# Mutations in a minibinder against peptidylprolyl isomerase

Target, peptidylprolyl isomerase: MSLQIEVTQKGNGDREAKAGDNVSVHYRGALASNGEKFDASHDRSKPLAFKLGAGQAIQGWDQGISGMVVGEKRKLTIPPSLGYGNQKVGPIPAGSILGTNQTVIPV

Starting minibinder: DDDEYEYIGDPGFDYLIFRFAELKVRFLKTGSEKLLKAAIDILESLMNLVRINPKFRRAVKRFLRKEIRILEKDPSKRAKILKRIIEKYLRKLN

The two are predicted to dock like this:
């Protein structure tokens, strides 16, 4: 199984996010197996901010967020090899396939 | 201000440090063994992140050191207990 990328809403800018950019996203994460939410950035009232392509986030995010424009929404289905592998991470069981929905917001 | 230095933008890491901070506050207020065990489970998950990708090591060490500094200012027995546990995990990263 490979990374699945579904664009669920068009963005409204021209500039695509690329490696080296600082990006901010709001996101909701759930387990693909049962749809149970494990996190949402709004629960913390803060977007997640990171340097794209720098390995700060899981590989599924570096690959799946690349090319997004501001306002775009994507659903990513992330295999364990591009996520957290065979290790339990808080509410995420070992070997989980992750479903994340995120929107790139202006920095 | 301090919030920005702890988060790195990884969904798993950022979730874990947020939850640890919340569990820490509740444990210090209540002394609940269940809350302490939950906080320890978060520390184990942070170790798991380092096993997945060594790039998490620096962020995890920074977080643990900051938590130790915070707990050093609290003279309570509960803070001393939690501080010793965190120090044990930090040593595993060296």
């Amino acid at each position: 199984m490979s990374l699945q990328i579904e664009v669920t809403q068009k963005g409204n800018g021209d500039r695509e996010a690329k490696a080296g950019d600082n990006v901010s996203v709001h996101y909701r994460g759930a387990l693909a197996s049962n749809g149970e939410k494990f996190d949402a950035s709004h629960d913390r009232s803060k977007p997640l901010a990171f340097k794209l392509g720098a390995g700060q986030a899981i590989q599924g995010w570096d690959q799946g967020i690349s090319g997004m424009v501001v306002g775009e929404k994507r659903k990513l289905t992330i295999p364990p090899s591009l996520g957290y592998g065979n290790q339990k991470v808080g509410p995420i069981p070992a070997g989980s396939i992750l479903g994340t929905n995120q929107t790139v917001i202006p920095v | 201000d301090d919030d920005e230095y702890e988060y790195i933008g990884d969904p798993g890491f950022d979730y874990l440090i947020f939850r640890f901070a919340e569990l820490k506050v509740r444990f210090l207020k209540t002394g609940s063994e269940k809350l302490l065990k939950a906080a320890i489970d978060i520390l184990e998950s942070l170790m798991n992140l380092v096993r997945i990708n060594p790039k998490f090591r620096r962020a995890v060490k920074r977080f643990l050191r900051k938590e130790i500094r915070i707990l050093e200012k609290d003279p309570s027995k509960r803070a001393k207990i939690l501080k010793r546990i965190i120090e044990k995990y930090l040593r595993k990263l060296n």

All structures and binding outcomes described here were computed, and none was measured.

## The N-terminal loop and helix 3

Round 1 made Y7W in the binder's N-terminal loop, and the design ranked level with the start. Y7 had only grazed target R44, whereas W7 hydrogen-bonded through its backbone to target Q56. Binder F18, N53 and K55 also gained contacts, while binder P11 lost one with target L48. The rearrangement brought no net predicted benefit, so the start remained the reference, the design on which the next mutation was made.

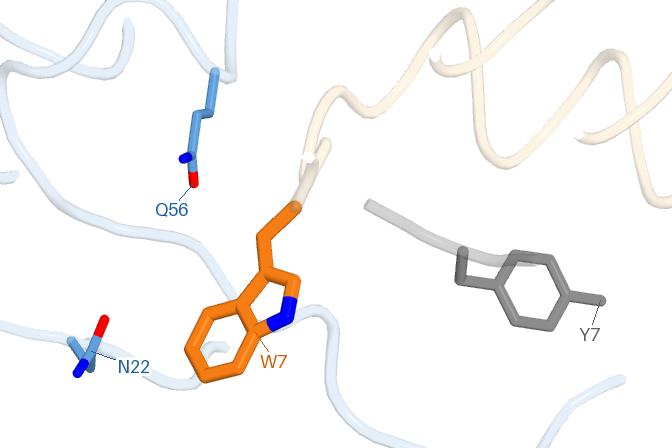
Y7W, with the old binder laid onto the new pose, the old side chain in gray, the new one in orange and target N22 and Q56 in blue. In every panel, a dashed line is a polar contact in that particular model; the text counts only contacts that most of the models share.

In round 2, F56W in binder helix 3 outperformed the reference in silico. The phenylalanine had just brushed target Q56. The tryptophan lay against target Q56 and A57 and hydrogen-bonded to the backbone of target G55. Binder N53 also gained a bond to that backbone, and binder P11 lost contact with target L48. An indole offers a broader face than a phenyl ring and carries an NH donor, which probably suits this target loop. F56W was carried forward.

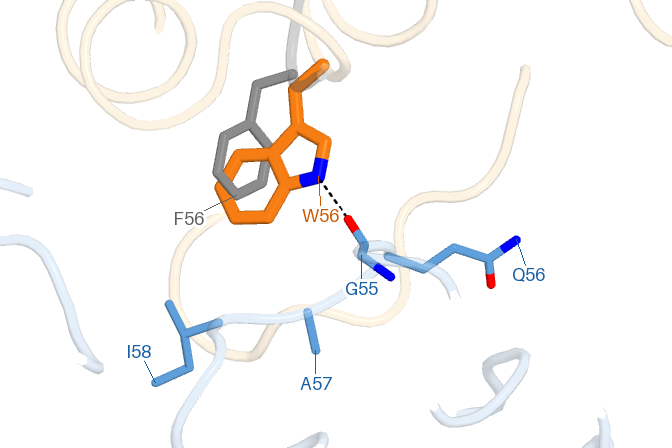
F56W beside target G55, Q56, A57 and I58.

## Helix 1 and the loop leading into it

Round 3 tried P11G at the start of binder helix 1, and the predicted effect was strongly negative. The proline ring had rested against target Y27 and W61. With glycine, the binder could not be placed reliably on the target. Glycine removes both the nonpolar ring and its restraint on the backbone, and either loss could have mattered.

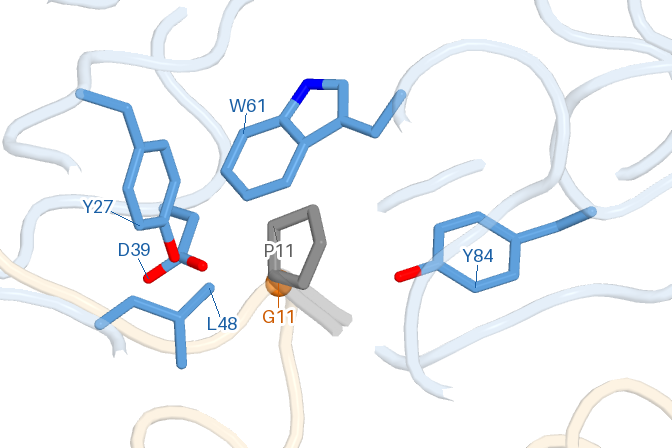
P11G with target Y27, D39, L48, W61 and Y84.

The loop mutation Y7K, in round 4, left the ranking essentially unchanged. In the reference, Y7 touched target A49 and hydrogen-bonded to its backbone. Lysine made only glancing contact with target A49 and Q56, while binder F18 picked up target A40. The tyrosine's hydrogen bond appeared dispensable, but lysine offered no advantage and was not kept.

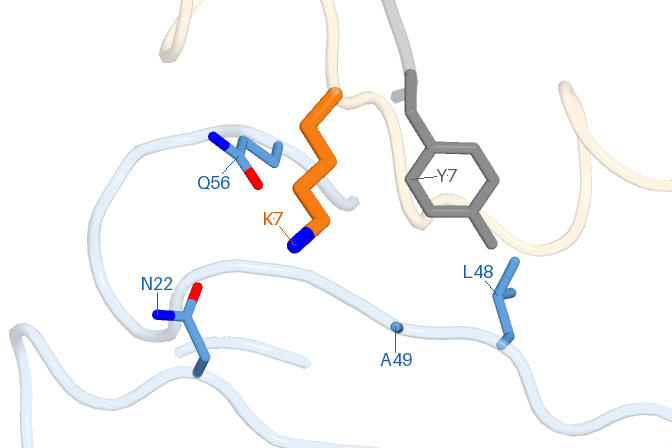
Y7K near target N22, L48, A49 and Q56.

With Y15V in helix 1, the round 5 design ranked far worse. Y15 had lain against target D39 and P91, with a hydrogen bond from its backbone to the aspartate. The valine variant had no dependable binding position. A short, branched side chain probably cannot cover the surface that the aromatic ring did, and valine is also less at home in a helix.

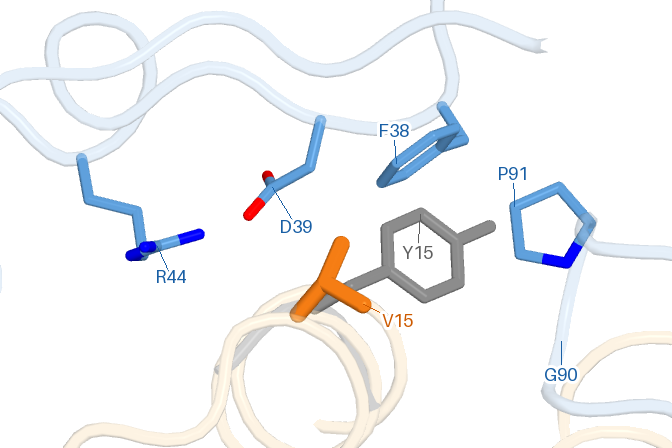
Y15V with target F38, D39, R44, G90 and P91.

Round 6 introduced D14N in helix 1, giving a design expected to be a stronger binder. D14 had formed a salt bridge with target R44, but it also sat close to the negative charge of target D39. Asparagine kept the existing hydrogen bond to target Y27 and the contact with target L48 while shedding both charge interactions. Relief from the repulsion seems to have been worth more than the salt bridge. D14N joined F56W in the reference.

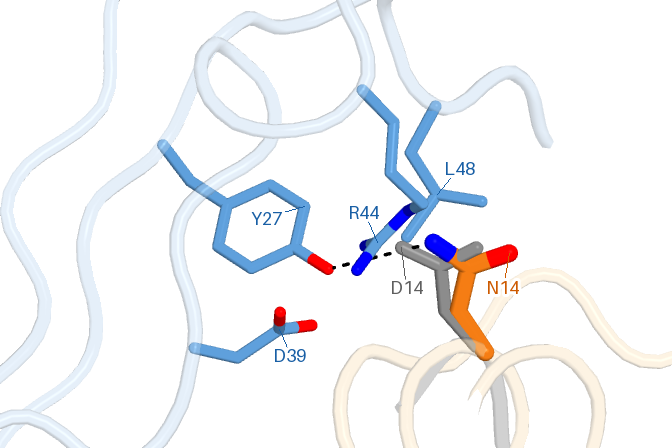
D14N among target Y27, D39, R44 and L48.

F18Y, further along helix 1, had a neutral predicted effect in round 7. Both rings leaned on target R44, and the added hydroxyl found no hydrogen-bond partner on the target. Binder E4 lost its salt bridge to target K51 and its backbone hydrogen bond to target Q56, which suggests that those links contributed little. The reference kept F18.

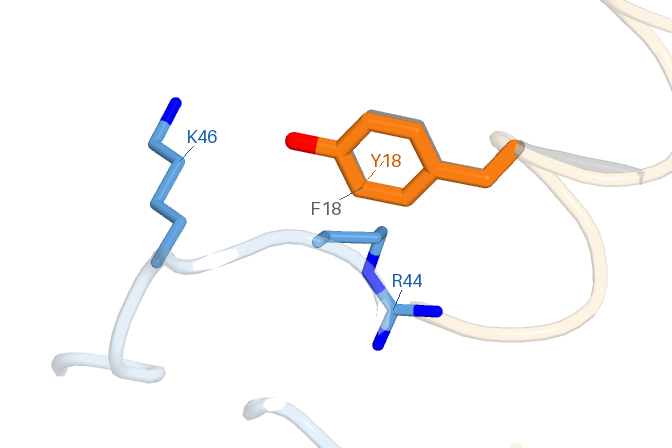
F18Y next to target R44 and K46.

In round 8, N14G underperformed in silico by a wide margin. The side chain that had bonded to target Y27 and touched target L48 was gone, and no trustworthy arrangement of the complex emerged. Glycine is as uncharged as asparagine, so avoiding repulsion was evidently not enough. The position probably also needs the side chain's contacts, or a backbone less flexible than glycine's.

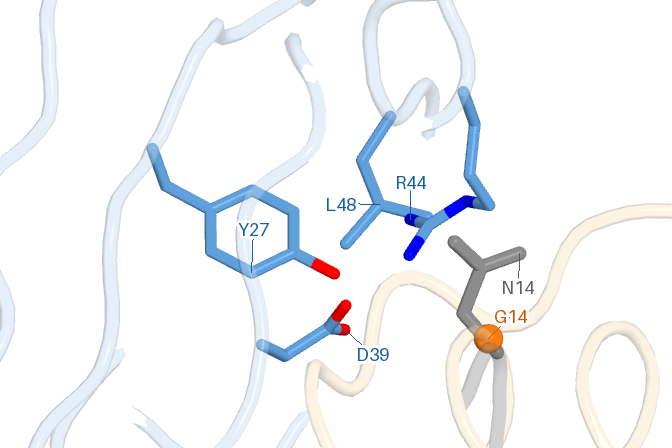
N14G with target Y27, D39, R44 and L48.

## The binder loop along target Q56

Round 9 placed an acid in the loop with Y7E, and the design ranked about the same. Y7 had been touching target F50 and Q56 and bonding to the backbone of target A49. Glutamate only skimmed target Q56, and binder E4 again lost its links to target K51 and Q56. Y7 stayed, although the tolerance of aromatic, basic and acidic replacements implied that little depended on it.

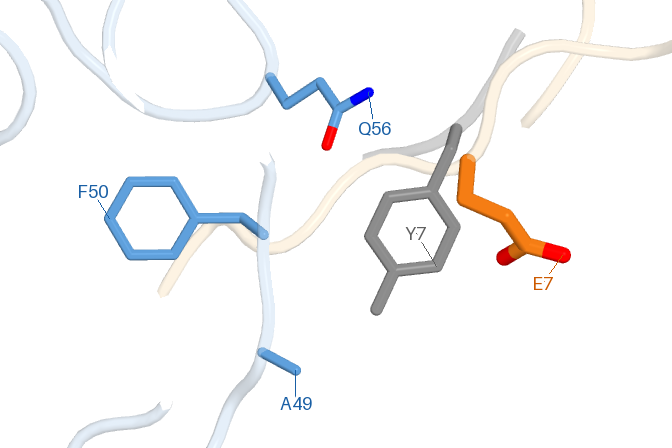
Y7E near target A49, F50 and Q56.

D10E, in round 10, lengthened the loop residue just before helix 1, and the predicted effect was large and negative. D10 had nestled against target A57 and Y84, hydrogen-bonding to that tyrosine and to the backbone of target I58, while its own backbone paired with that of target Q56. Glutamate instead lay against target L48, near the like charge of target D39, and its backbone paired with target I58. Binder P11 and W56 gained contacts, while binder E4 and Y7 lost some. One extra methylene apparently pushed the carboxylate out of a closely fitted set of hydrogen bonds and toward another acid.

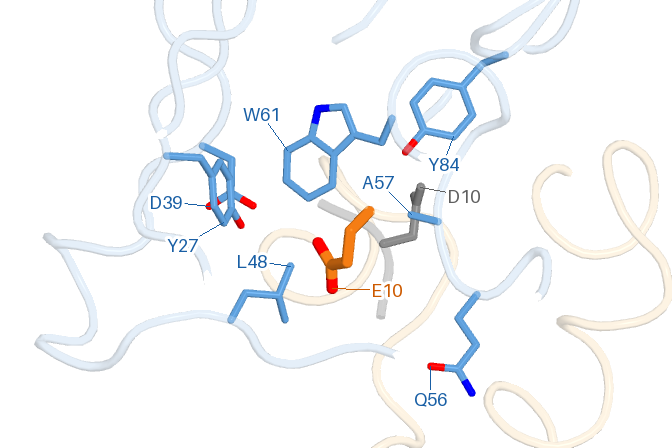
D10E with target residues including D39, L48, Q56, A57 and Y84.

Round 11 exchanged isomers in the loop with I8L, which neither outperformed nor underperformed in silico. Leucine made fuller contact with target Q56 than isoleucine had, but binder W56 lost its contact with that same residue. Binder Y7 also left target F50, and the salt bridge from binder E4 disappeared. The gain and losses may have cancelled, and I8 was retained.

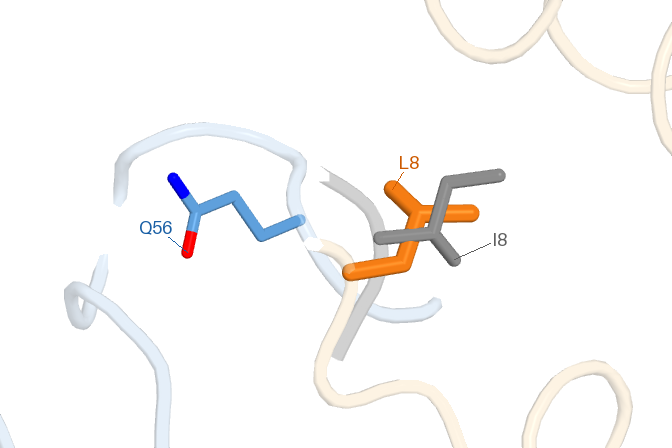
I8L beside target Q56.

The ranking also held steady for Y5E in round 12. This loop tyrosine had made only a faint contact with target A54, and glutamate made no lasting contact at all. The position seemed too peripheral for the loss of a ring or the addition of a charge to register, and the mutation was dropped.

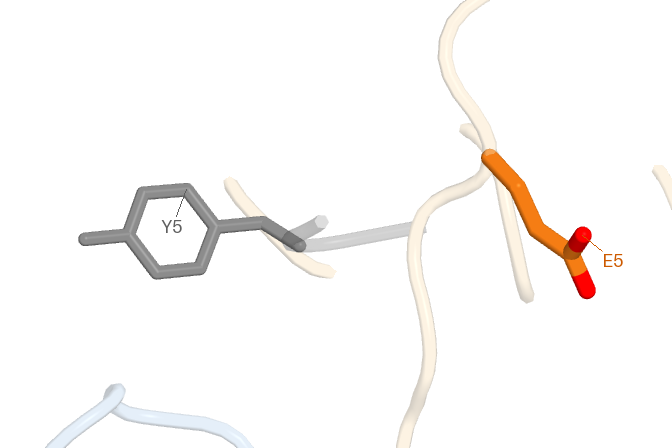
Y5E, with the old binder laid onto the new pose and no target residue near enough to draw.

## The loop–helix junction and its flanks

Round 13 made G12R in helix 1, and the result was expected to be a much weaker binder. The backbone of G12 had hydrogen-bonded to target Y84, whereas the arginine variant could not be positioned with any certainty. The helix probably approaches the target too closely here to accommodate a large side chain.

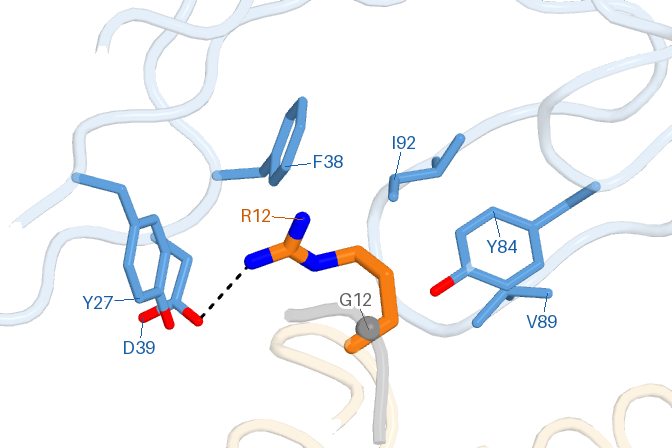
G12R with target Y27, F38, D39, Y84, V89 and I92.

In round 14, D10Y ranked worse than the reference. Tyrosine lay against target L48, F50 and A57, and its backbone paired with those of target Q56 and I58, but the aspartate's hydrogen bond to target Y84 was lost. Binder I8, G9 and P11 gained contacts as binder E4 and Y7 lost some. The added nonpolar surface apparently could not replace the aspartate's polar fit. The setback was smaller than with glutamate, perhaps because tyrosine brought no negative charge toward target D39.

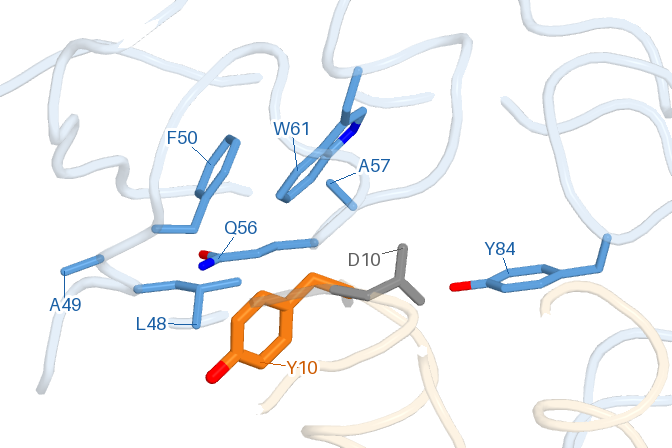
D10Y with target residues including L48, F50, Q56, A57 and Y84.

G9Y, one residue earlier in the loop, underperformed heavily in silico in round 15. Tyrosine preserved glycine's main-chain hydrogen bond with target Q56 and added contacts with target F50 and Q56. Binder E4 and Y7 lost polar links, but those had also vanished without penalty in round 9, so the contacts do not explain the result. The loop may need a backbone conformation that glycine adopts more easily.

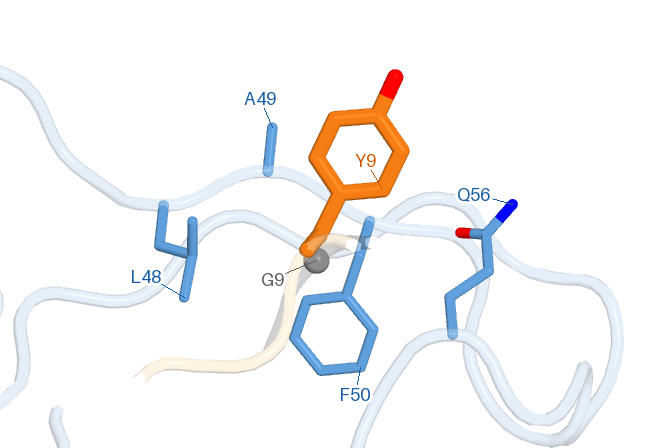
G9Y near target L48, A49, F50 and Q56.

Round 16 tested G12I in helix 1, and it ranked far worse. Isoleucine reached target F38, Y84, V89 and I92, a seemingly good hydrophobic match. However, the backbone hydrogen bond to target Y84 was lost, along with the bond from binder N14 to target Y27 and the polar links of binder E4. As with arginine, added bulk probably kept the helix from seating closely.

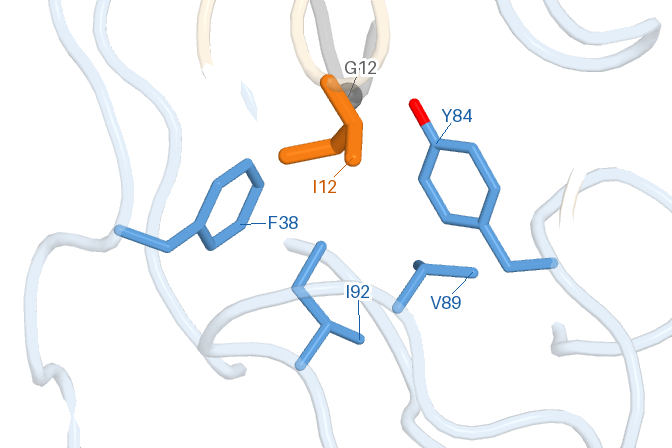
G12I among target F38, Y84, V89 and I92.

For L16Q in helix 1, tried in round 17, the predicted effect was sharply negative. Leucine had sat against target V89, while glutamine made only slight contact with target V89, G90 and P91. Binder E4 lost its polar links here too. The likelier cause was the polar amide, which is a poor partner for this nonpolar stretch of target loop.

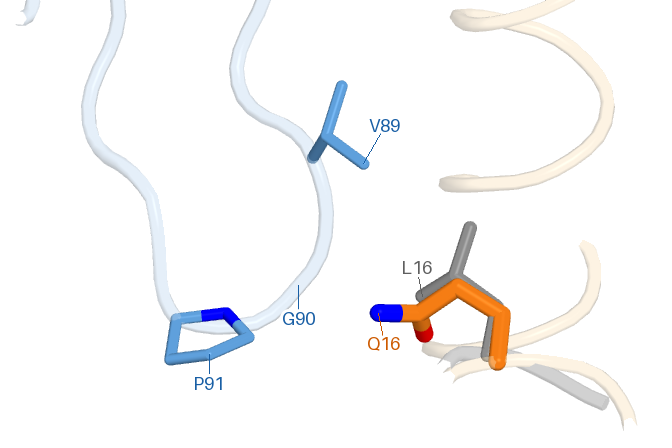
L16Q beside target V89, G90 and P91.

Round 18 made P11V, and the design was expected to bind much more weakly. Valine touched target Y27 and W61 just as proline had, so the contacts offer no explanation. Taken with the glycine result, this suggests that proline's particular ring shape, or the rigidity it gives the start of the helix, mattered beyond simple nonpolar contact.

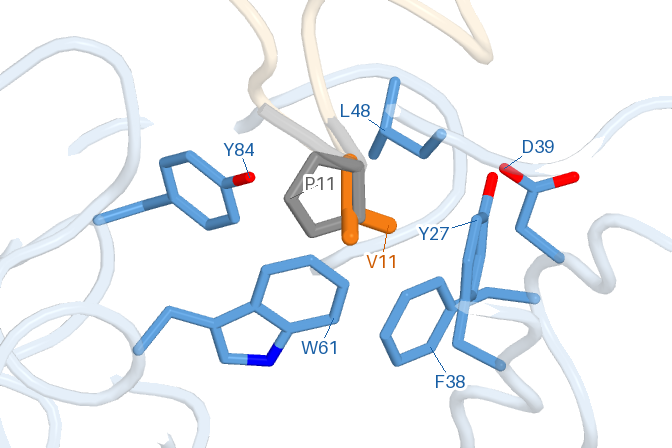
P11V with target Y27, F38, D39, L48, W61 and Y84.

In round 19, D2E near the binder's N-terminus ranked on a par with the reference. Neither acid kept up any contact with the target, so the extra length presumably had nothing to disturb. The mutation was not adopted.

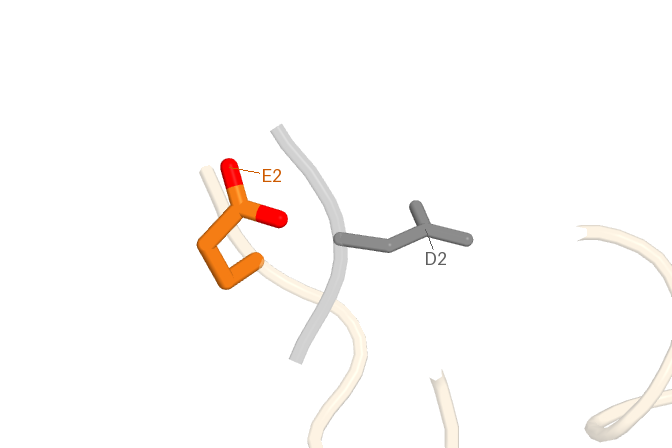
D2E, with no target residue close enough to be shown.

## The whole interface

The best design carried F56W and D14N. It ranked far better than the start, and its interface was predicted with confidence.

Final minibinder: DDDEYEYIGDPGFNYLIFRFAELKVRFLKTGSEKLLKAAIDILESLMNLVRINPKWRRAVKRFLRKEIRILEKDPSKRAKILKRIIEKYLRKLN

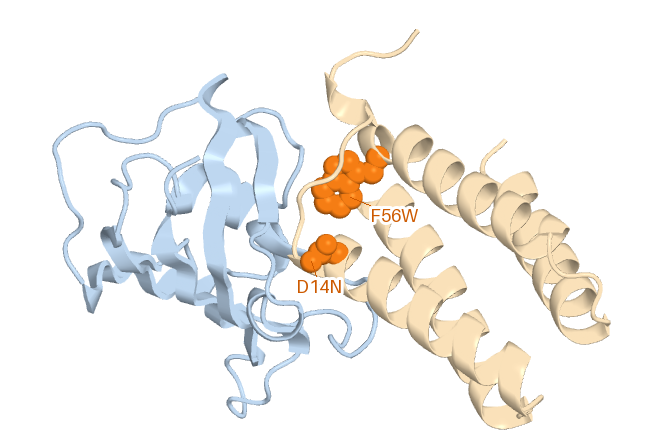
The final complex, with the target in pale blue, the binder in pale orange and the side chains changed by D14N and F56W as orange spheres.

The predictions favored a closely fitted junction between the binder's loop and helix 1. It called for glycine at binder position 9 alongside target Q56, a short aspartate at 10 bonding to target I58 and Y84, proline at 11 against target Y27 and W61, and glycine at 12 next to target Y84. Further along the binder, the preferred side chains were a neutral amide at 14 for target Y27, an aromatic ring at 15 over target D39 and P91, and a nonpolar leucine at 16 for target V89. Tryptophan at binder position 56 supplied both surface and a hydrogen bond to the target loop from G55 to A57.

Binder S45, N48, L49, R51 and I52 in helix 2 covered target Y84 and the target loop from Q87 to G90, but their preferences were untested. Binder positions 2, 5, 7, 8 and 18 tolerated the replacements tried without benefiting from them.

The predictions argued against adding bulk at binder positions 9, 10 and 12, even where it created new contacts. They also disfavored replacing the binder's proline at 11, trimming its side chains at 14 or 15, making 16 polar, and placing a negative charge close to target D39.